User: What surface does this nanobody cover on its target, a KTSC domain-containing protein from Modestobacter?

Target: MRRAHVQSSSVRSVGYDLDSQVLQLEFVDGGVYDYLDVPPEEALAMLESASIGRYVNTSIKPRFRCRPVRRAA

Starting nanobody: EVQLVESGGGLVQPGGSLRLSCAASGFTGRPFIMGWFRQAPGQEREFVALIDTDSGATDYSDSARGRFTISRDNAKNTVYLQMNSLKPEDTGVYFCAALGGAAGPDPGLEVYWGQGTQVTVSS

Computed backbone of the complex, before any changes:
């Protein structure tokens, strides 16, 4: 999944796959997580929000299941 | 700089068809995802359709499914929305949206919007 950097104090990069509806977030502490069954409009709303980090904590984490991703070298 | 240029809007009777186009420029490569949202007066912007420009995977709102078809021409960095069986409820400004990075050094991932094209479905 392609990820690109974003302007956020807590999220380093974001990826989204329309086929699987997986939102992948890399946090500044190095953790990478897949959020499952995220509608594309949620991913777009997150990216347009005033604070990506706040949106993740208030709207993504409570509503969507997640799994950790192991980082490939 | 990023530009999204929409065309194809207009006035049509119920049951009619329109084809919207959106040409993208100014991105590093092509956008990840492109598509359409719409907004009627006094309402929030509403998801209509999206296409993954790499895989061709599509997603539609419930209101669009079965009546609208999104497609792409990657050679032209253009997406199309074929709208059939139009209803008065489809009236609104249709915005092209693109998720991608602007061309240039160190681009960040952002959502870009076109200026919108008016679609009016009225008897």

Advisor: It covers loops and a strand near the target's N-terminus, plus a helix bearing the target's P40, E41, L44, L47 and E48. All structures and outcomes here are computed, not measured. Each mutant is built on and compared with the baseline, the best design so far.

User: Gain, loss or no change from F32→Y?

Advisor: A predicted loss. In CDR1, F32 rests against the target's R2. Tyrosine adds only a hydroxyl, but the mutant has no reliable pose to show why that hurts.

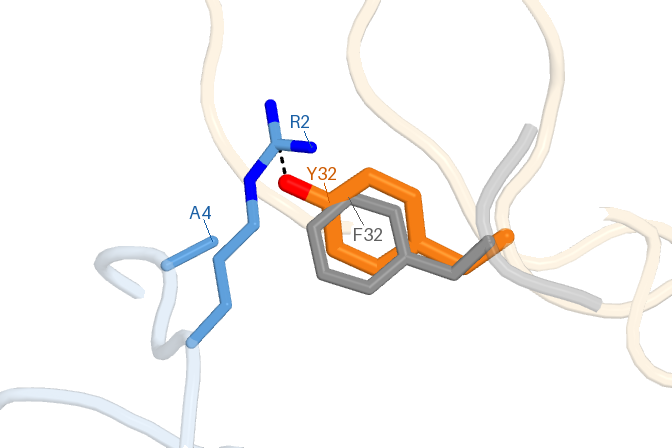
F32→Y beside target R2 and A4, with the old side chain gray, the new one orange and target residues blue. In every panel, a dashed line is a polar contact in that particular model; some don't hold up in repeat predictions, and the text doesn't count them.

User: How does A57→Q affect the favourability of binding?

Advisor: It is predicted to go down. A57 in CDR2 sits against the target's D19. Glutamine's placement is uncertain, but it may need more room.

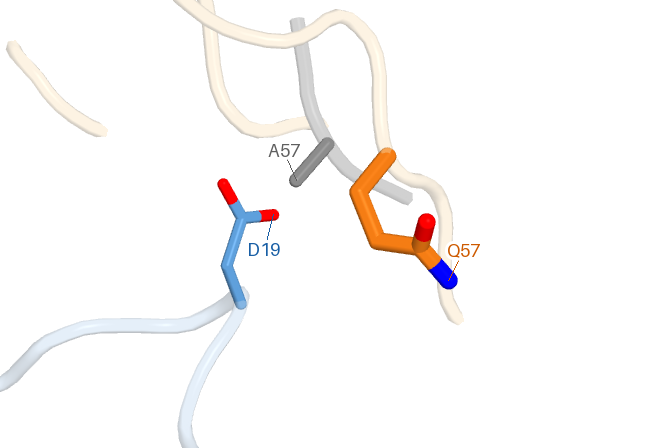
A57→Q beside target D19.

User: Which binds more strongly, L109→V or the baseline?

Advisor: The baseline, by prediction. L109 in CDR3 touches the target's A4 and V14 and shares a backbone hydrogen bond with its H5. No dependable pose emerges, though shorter, beta-branched valine may fit less well.

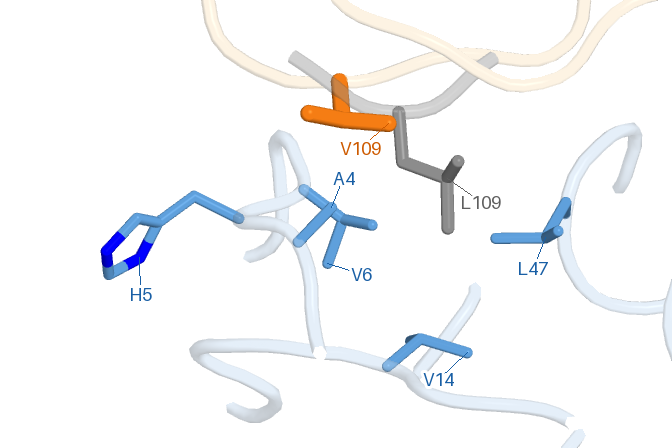
L109→V among target A4, H5, V6, V14 and L47.

User: Is L50→M predicted to strengthen or weaken binding?

Advisor: Neither; predicted binding stays about the same, so leucine stays. L50 in CDR2 meets the target's P40. Methionine is similarly hydrophobic, though its contacts are unresolved.

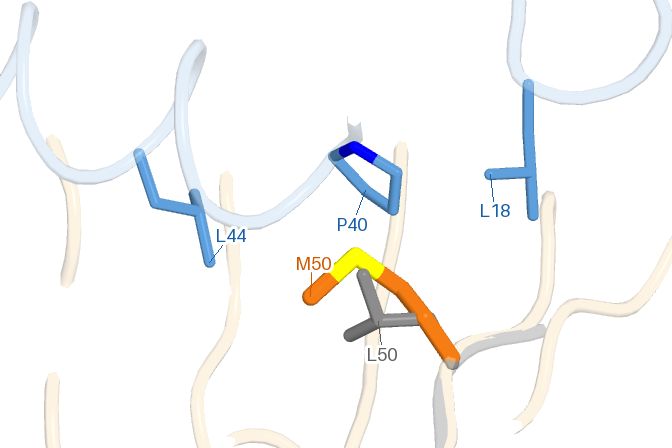
L50→M near target L18, P40 and L44.

User: Gain or loss from F32→Y + D54→S?

Advisor: A predicted loss. Both original residues contact the target's R2, D54 through a salt bridge that serine cannot form. The pose is uncertain, and tyrosine already fares worse alone, so serine's share is unknown.

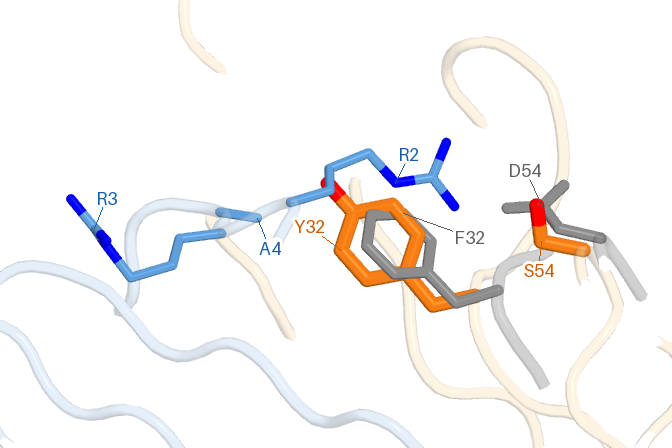
F32→Y + D54→S near target R2, R3 and A4.

User: What does F32→I do to favourability?

Advisor: It falls in the prediction. Isoleucine cannot be placed confidently, but its short, branched shape may replace the ring poorly against the target's R2.

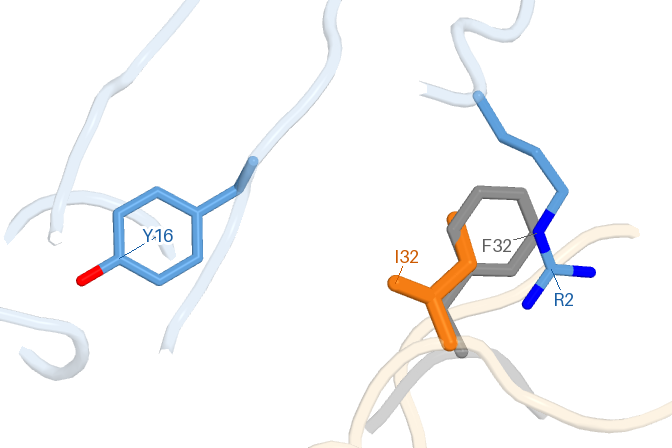
F32→I near target R2 and Y16.

User: How does L50→W + S55→A rank against the baseline?

Advisor: The baseline is predicted stronger. Tryptophan adds bulk by the target's P40, while alanine removes the hydroxyl that bonds to its D19. Either could be responsible, and no trustworthy pose settles it.

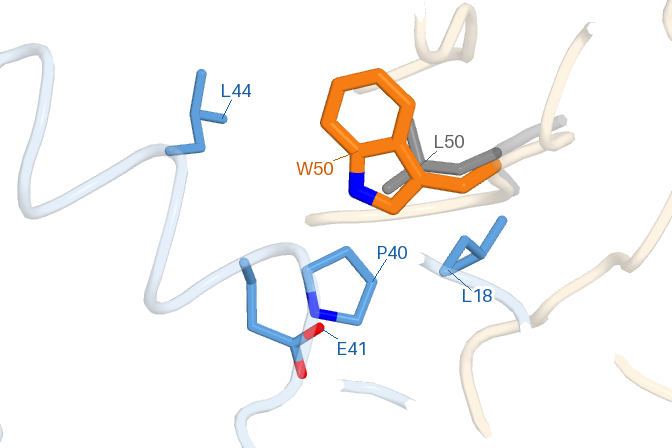
L50→W near target L18, P40, E41 and L44.

User: Should L109→Y strengthen or weaken binding?

Advisor: It is predicted to weaken it. Tyrosine's contacts are unclear, but with valine also worse, the patch at the target's A4 and V14 seems to prefer leucine's size and shape.

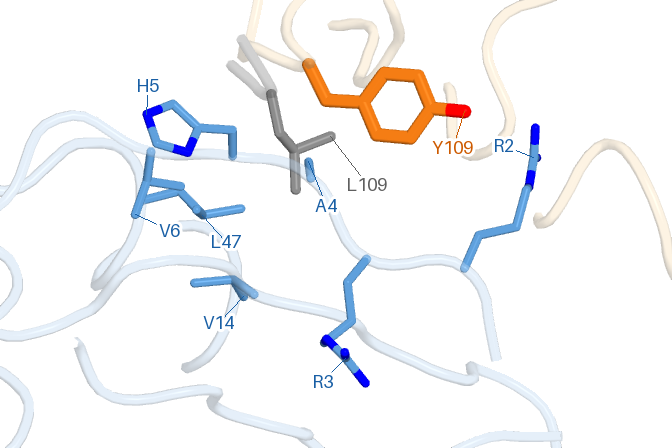
L109→Y beside target R2 through V6, V14 and L47.

User: Gain, loss or no change from A57→I?

Advisor: A computed loss, without a reliable pose. Polar and hydrophobic replacements both fare worse than alanine, suggesting limited space beside the target's D19.

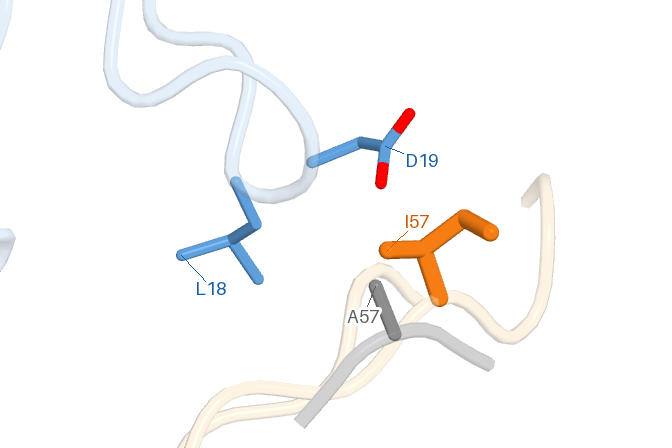
A57→I beside target L18 and D19.

User: How does G108→Y affect favourability?

Advisor: It rises greatly in the prediction, making this the baseline. Glycine in CDR3 only grazes the target's H5, whereas tyrosine lies along its H5, V6 and Q7. The broad ring probably buries loop surface that glycine leaves open. The binder's D59 also gains contact with the target's L18.

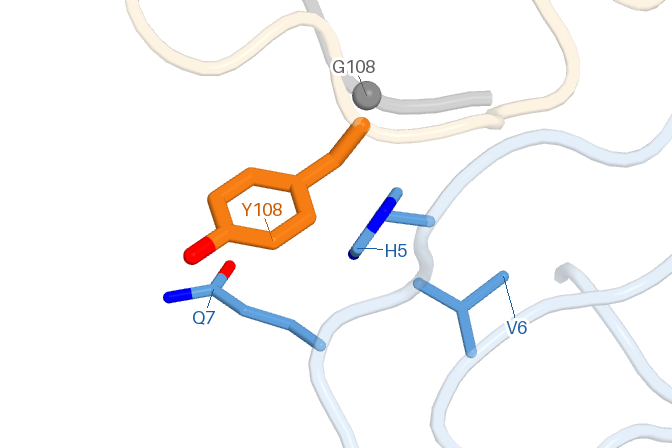
G108→Y beside target H5, V6 and Q7.

User: Which is stronger, L99→M or that baseline?

Advisor: The mutant is predicted stronger and is carried forward. In the Y108 design, CDR3's L99 touches only the target's L47; methionine reaches its L44 too. A flexible, unbranched chain may settle better against these helix leucines.

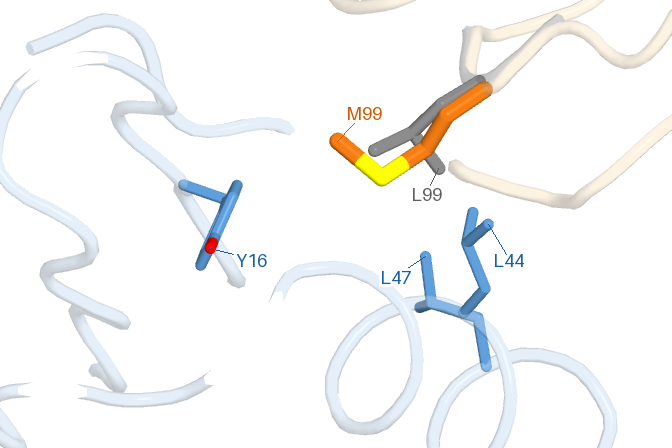
L99→M near target Y16, L44 and L47.

User: Does F32→M + L50→F strengthen or weaken binding?

Advisor: The pair is predicted to strengthen it and joins the baseline. F32 by now touches the target's R2, R3 and A4, and methionine keeps those contacts. Position 50 expands from the target's P40 to its L18, E41 and L44 as well, although the binder's M99 loses L44. The ring may fill space between loop and helix, but this mutant cannot divide the credit.

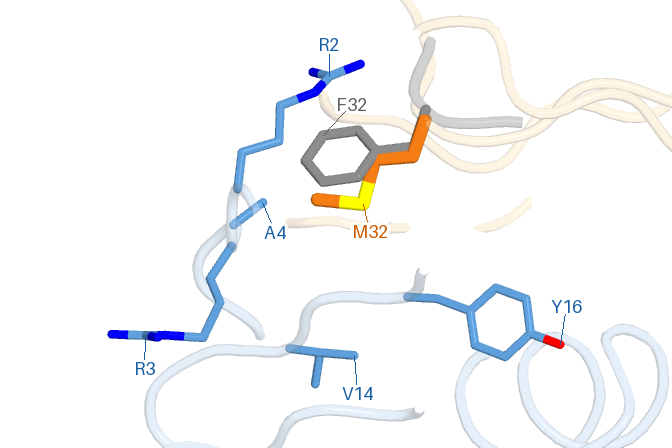
F32→M near target R2, R3, A4, V14 and Y16.

User: Gain or loss from Y108→I + L109→D?

Advisor: A large predicted loss, with no dependable pose. Y108 covers the target's H5 to Q7, and L109 now nestles among its A4, V6, V14 and L47. Removing the ring and putting a charge in that hydrophobic patch could both be costly.

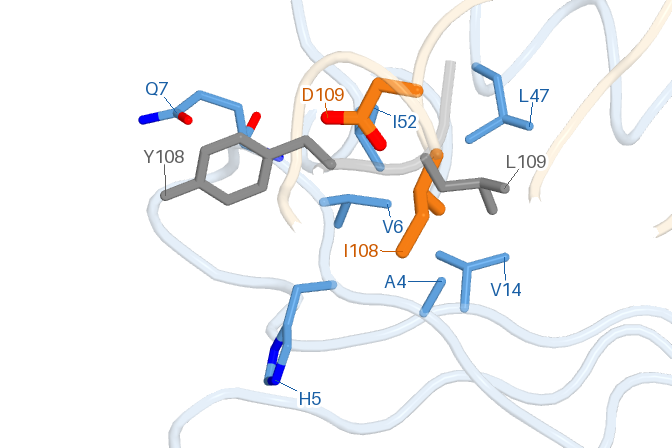
Y108→I + L109→D laid onto the earlier pose, near target A4 through Q7, V14, L47 and I52.

User: What happens to favourability with F50→L?

Advisor: It is predicted to drop. Leucine keeps the target's L18 and P40 but misses its E41 and L44. The binder's M99 regains L44, yet P31 loses its backbone hydrogen bond to the target's R2, and M32 leaves the target's R3 and A4. This supports a contribution from phenylalanine itself.

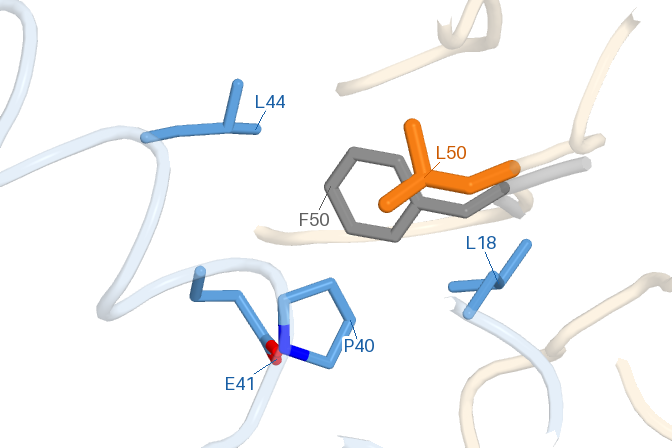
F50→L near target L18, P40, E41 and L44.

User: How does M32→Q + M99→R rank?

Advisor: The baseline is predicted to bind far more strongly. M32 lies along the target's R2 to A4, and M99 against its L47. The mutant's pose is unresolved. Both replacements are more polar, and arginine may suit the helix leucines poorly, but neither change is tested alone.

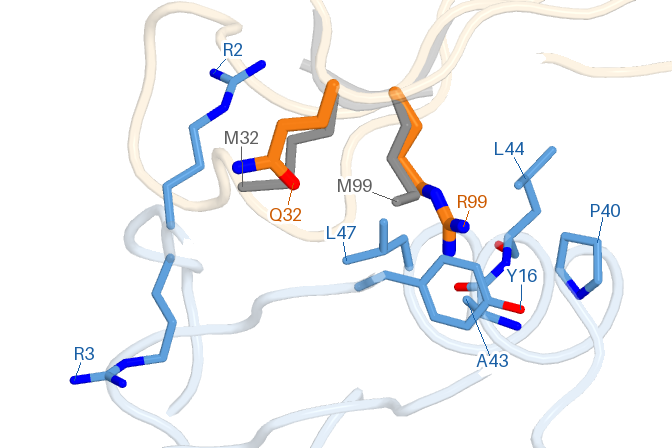
M32→Q + M99→R laid onto the earlier pose, near target R2, R3, Y16, L44 and L47.

User: Is E110→R expected to strengthen or weaken binding?

Advisor: Neither; predicted binding is similar, so glutamate stays. E110 in CDR3 has no steady partner, while arginine hydrogen-bonds to the target's Q7. That bond may merely replace one with water.

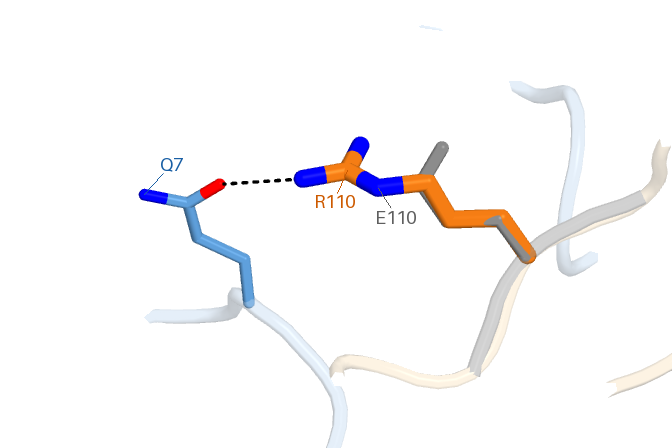
E110→R beside target Q7.

User: Gain, loss or no change from R30→N?

Advisor: Essentially no predicted change, and the baseline stands. Asparagine keeps CDR1's backbone hydrogen bond to the target's R2 and removes a like charge beside it, while the binder's F50 loses the target's E41. These effects may be small or may cancel.

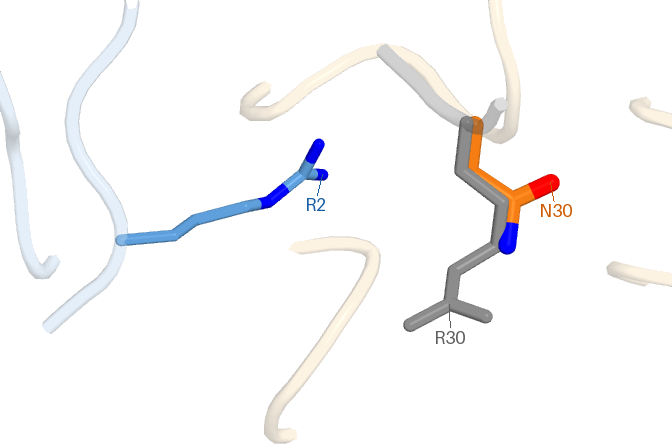
R30→N beside target R2.

User: How does Y108→G affect favourability?

Advisor: It falls steeply in the prediction. Packing along the target's H5, V6 and Q7 shrinks to a brush with H5. The binder's P31 also loses its bond to the target's R2. Its M99 regains the target's L44 and its R30 charge no longer lies near R2, but these apparently cannot compensate.

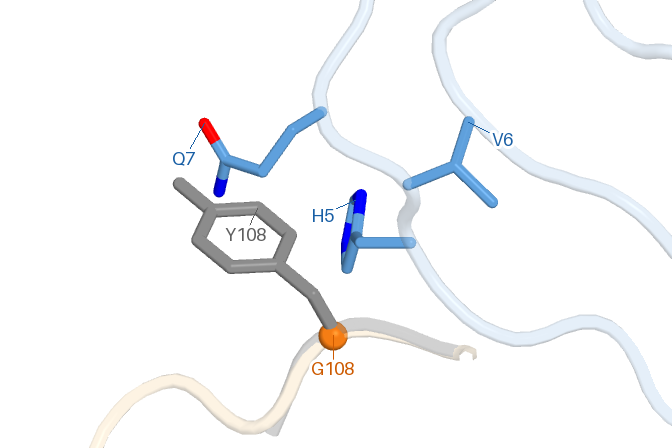
Y108→G beside target H5, V6 and Q7.

User: Which design ranks best overall?

Advisor: The one carrying F32→M + L50→F + L99→M + G108→Y, predicted to bind far better than the start, with a confidently modelled interface.

Sequence: EVQLVESGGGLVQPGGSLRLSCAASGFTGRPMIMGWFRQAPGQEREFVAFIDTDSGATDYSDSARGRFTISRDNAKNTVYLQMNSLKPEDTGVYFCAAMGGAAGPDPYLEVYWGQGTQVTVSS

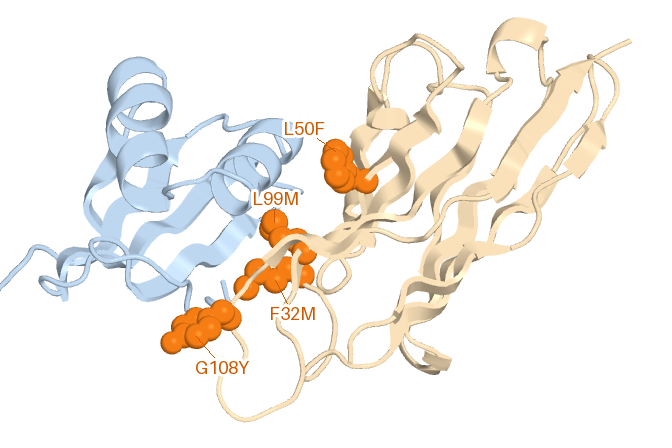
The whole complex, with the target pale blue, the binder pale orange and side chains differing from the start as orange spheres.

User: What does this target want from a binder?

Advisor: The predictions favour broad, well-fitted packing. The clearest cases are aromatic: tyrosine at binder position 108 along the target's H5 to Q7, and phenylalanine at 50 between its L18 and helix. They also favour methionine at 99 by the target's L47, leucine at 109 against its A4, V6 and V14, and small alanine at 57. Methionine fits at 32, though its separate benefit is untested.

The modelled interface also retains the binder's D54 salt bridge to the target's R2, and the binder's F37, F47, V111 and W113 against the helix.

The predictions argue against glycine at 108, larger residues at 57, valine or tyrosine at 109, and tyrosine or isoleucine at 32. Charges at 99 and 109 look risky, although that evidence comes only from paired changes.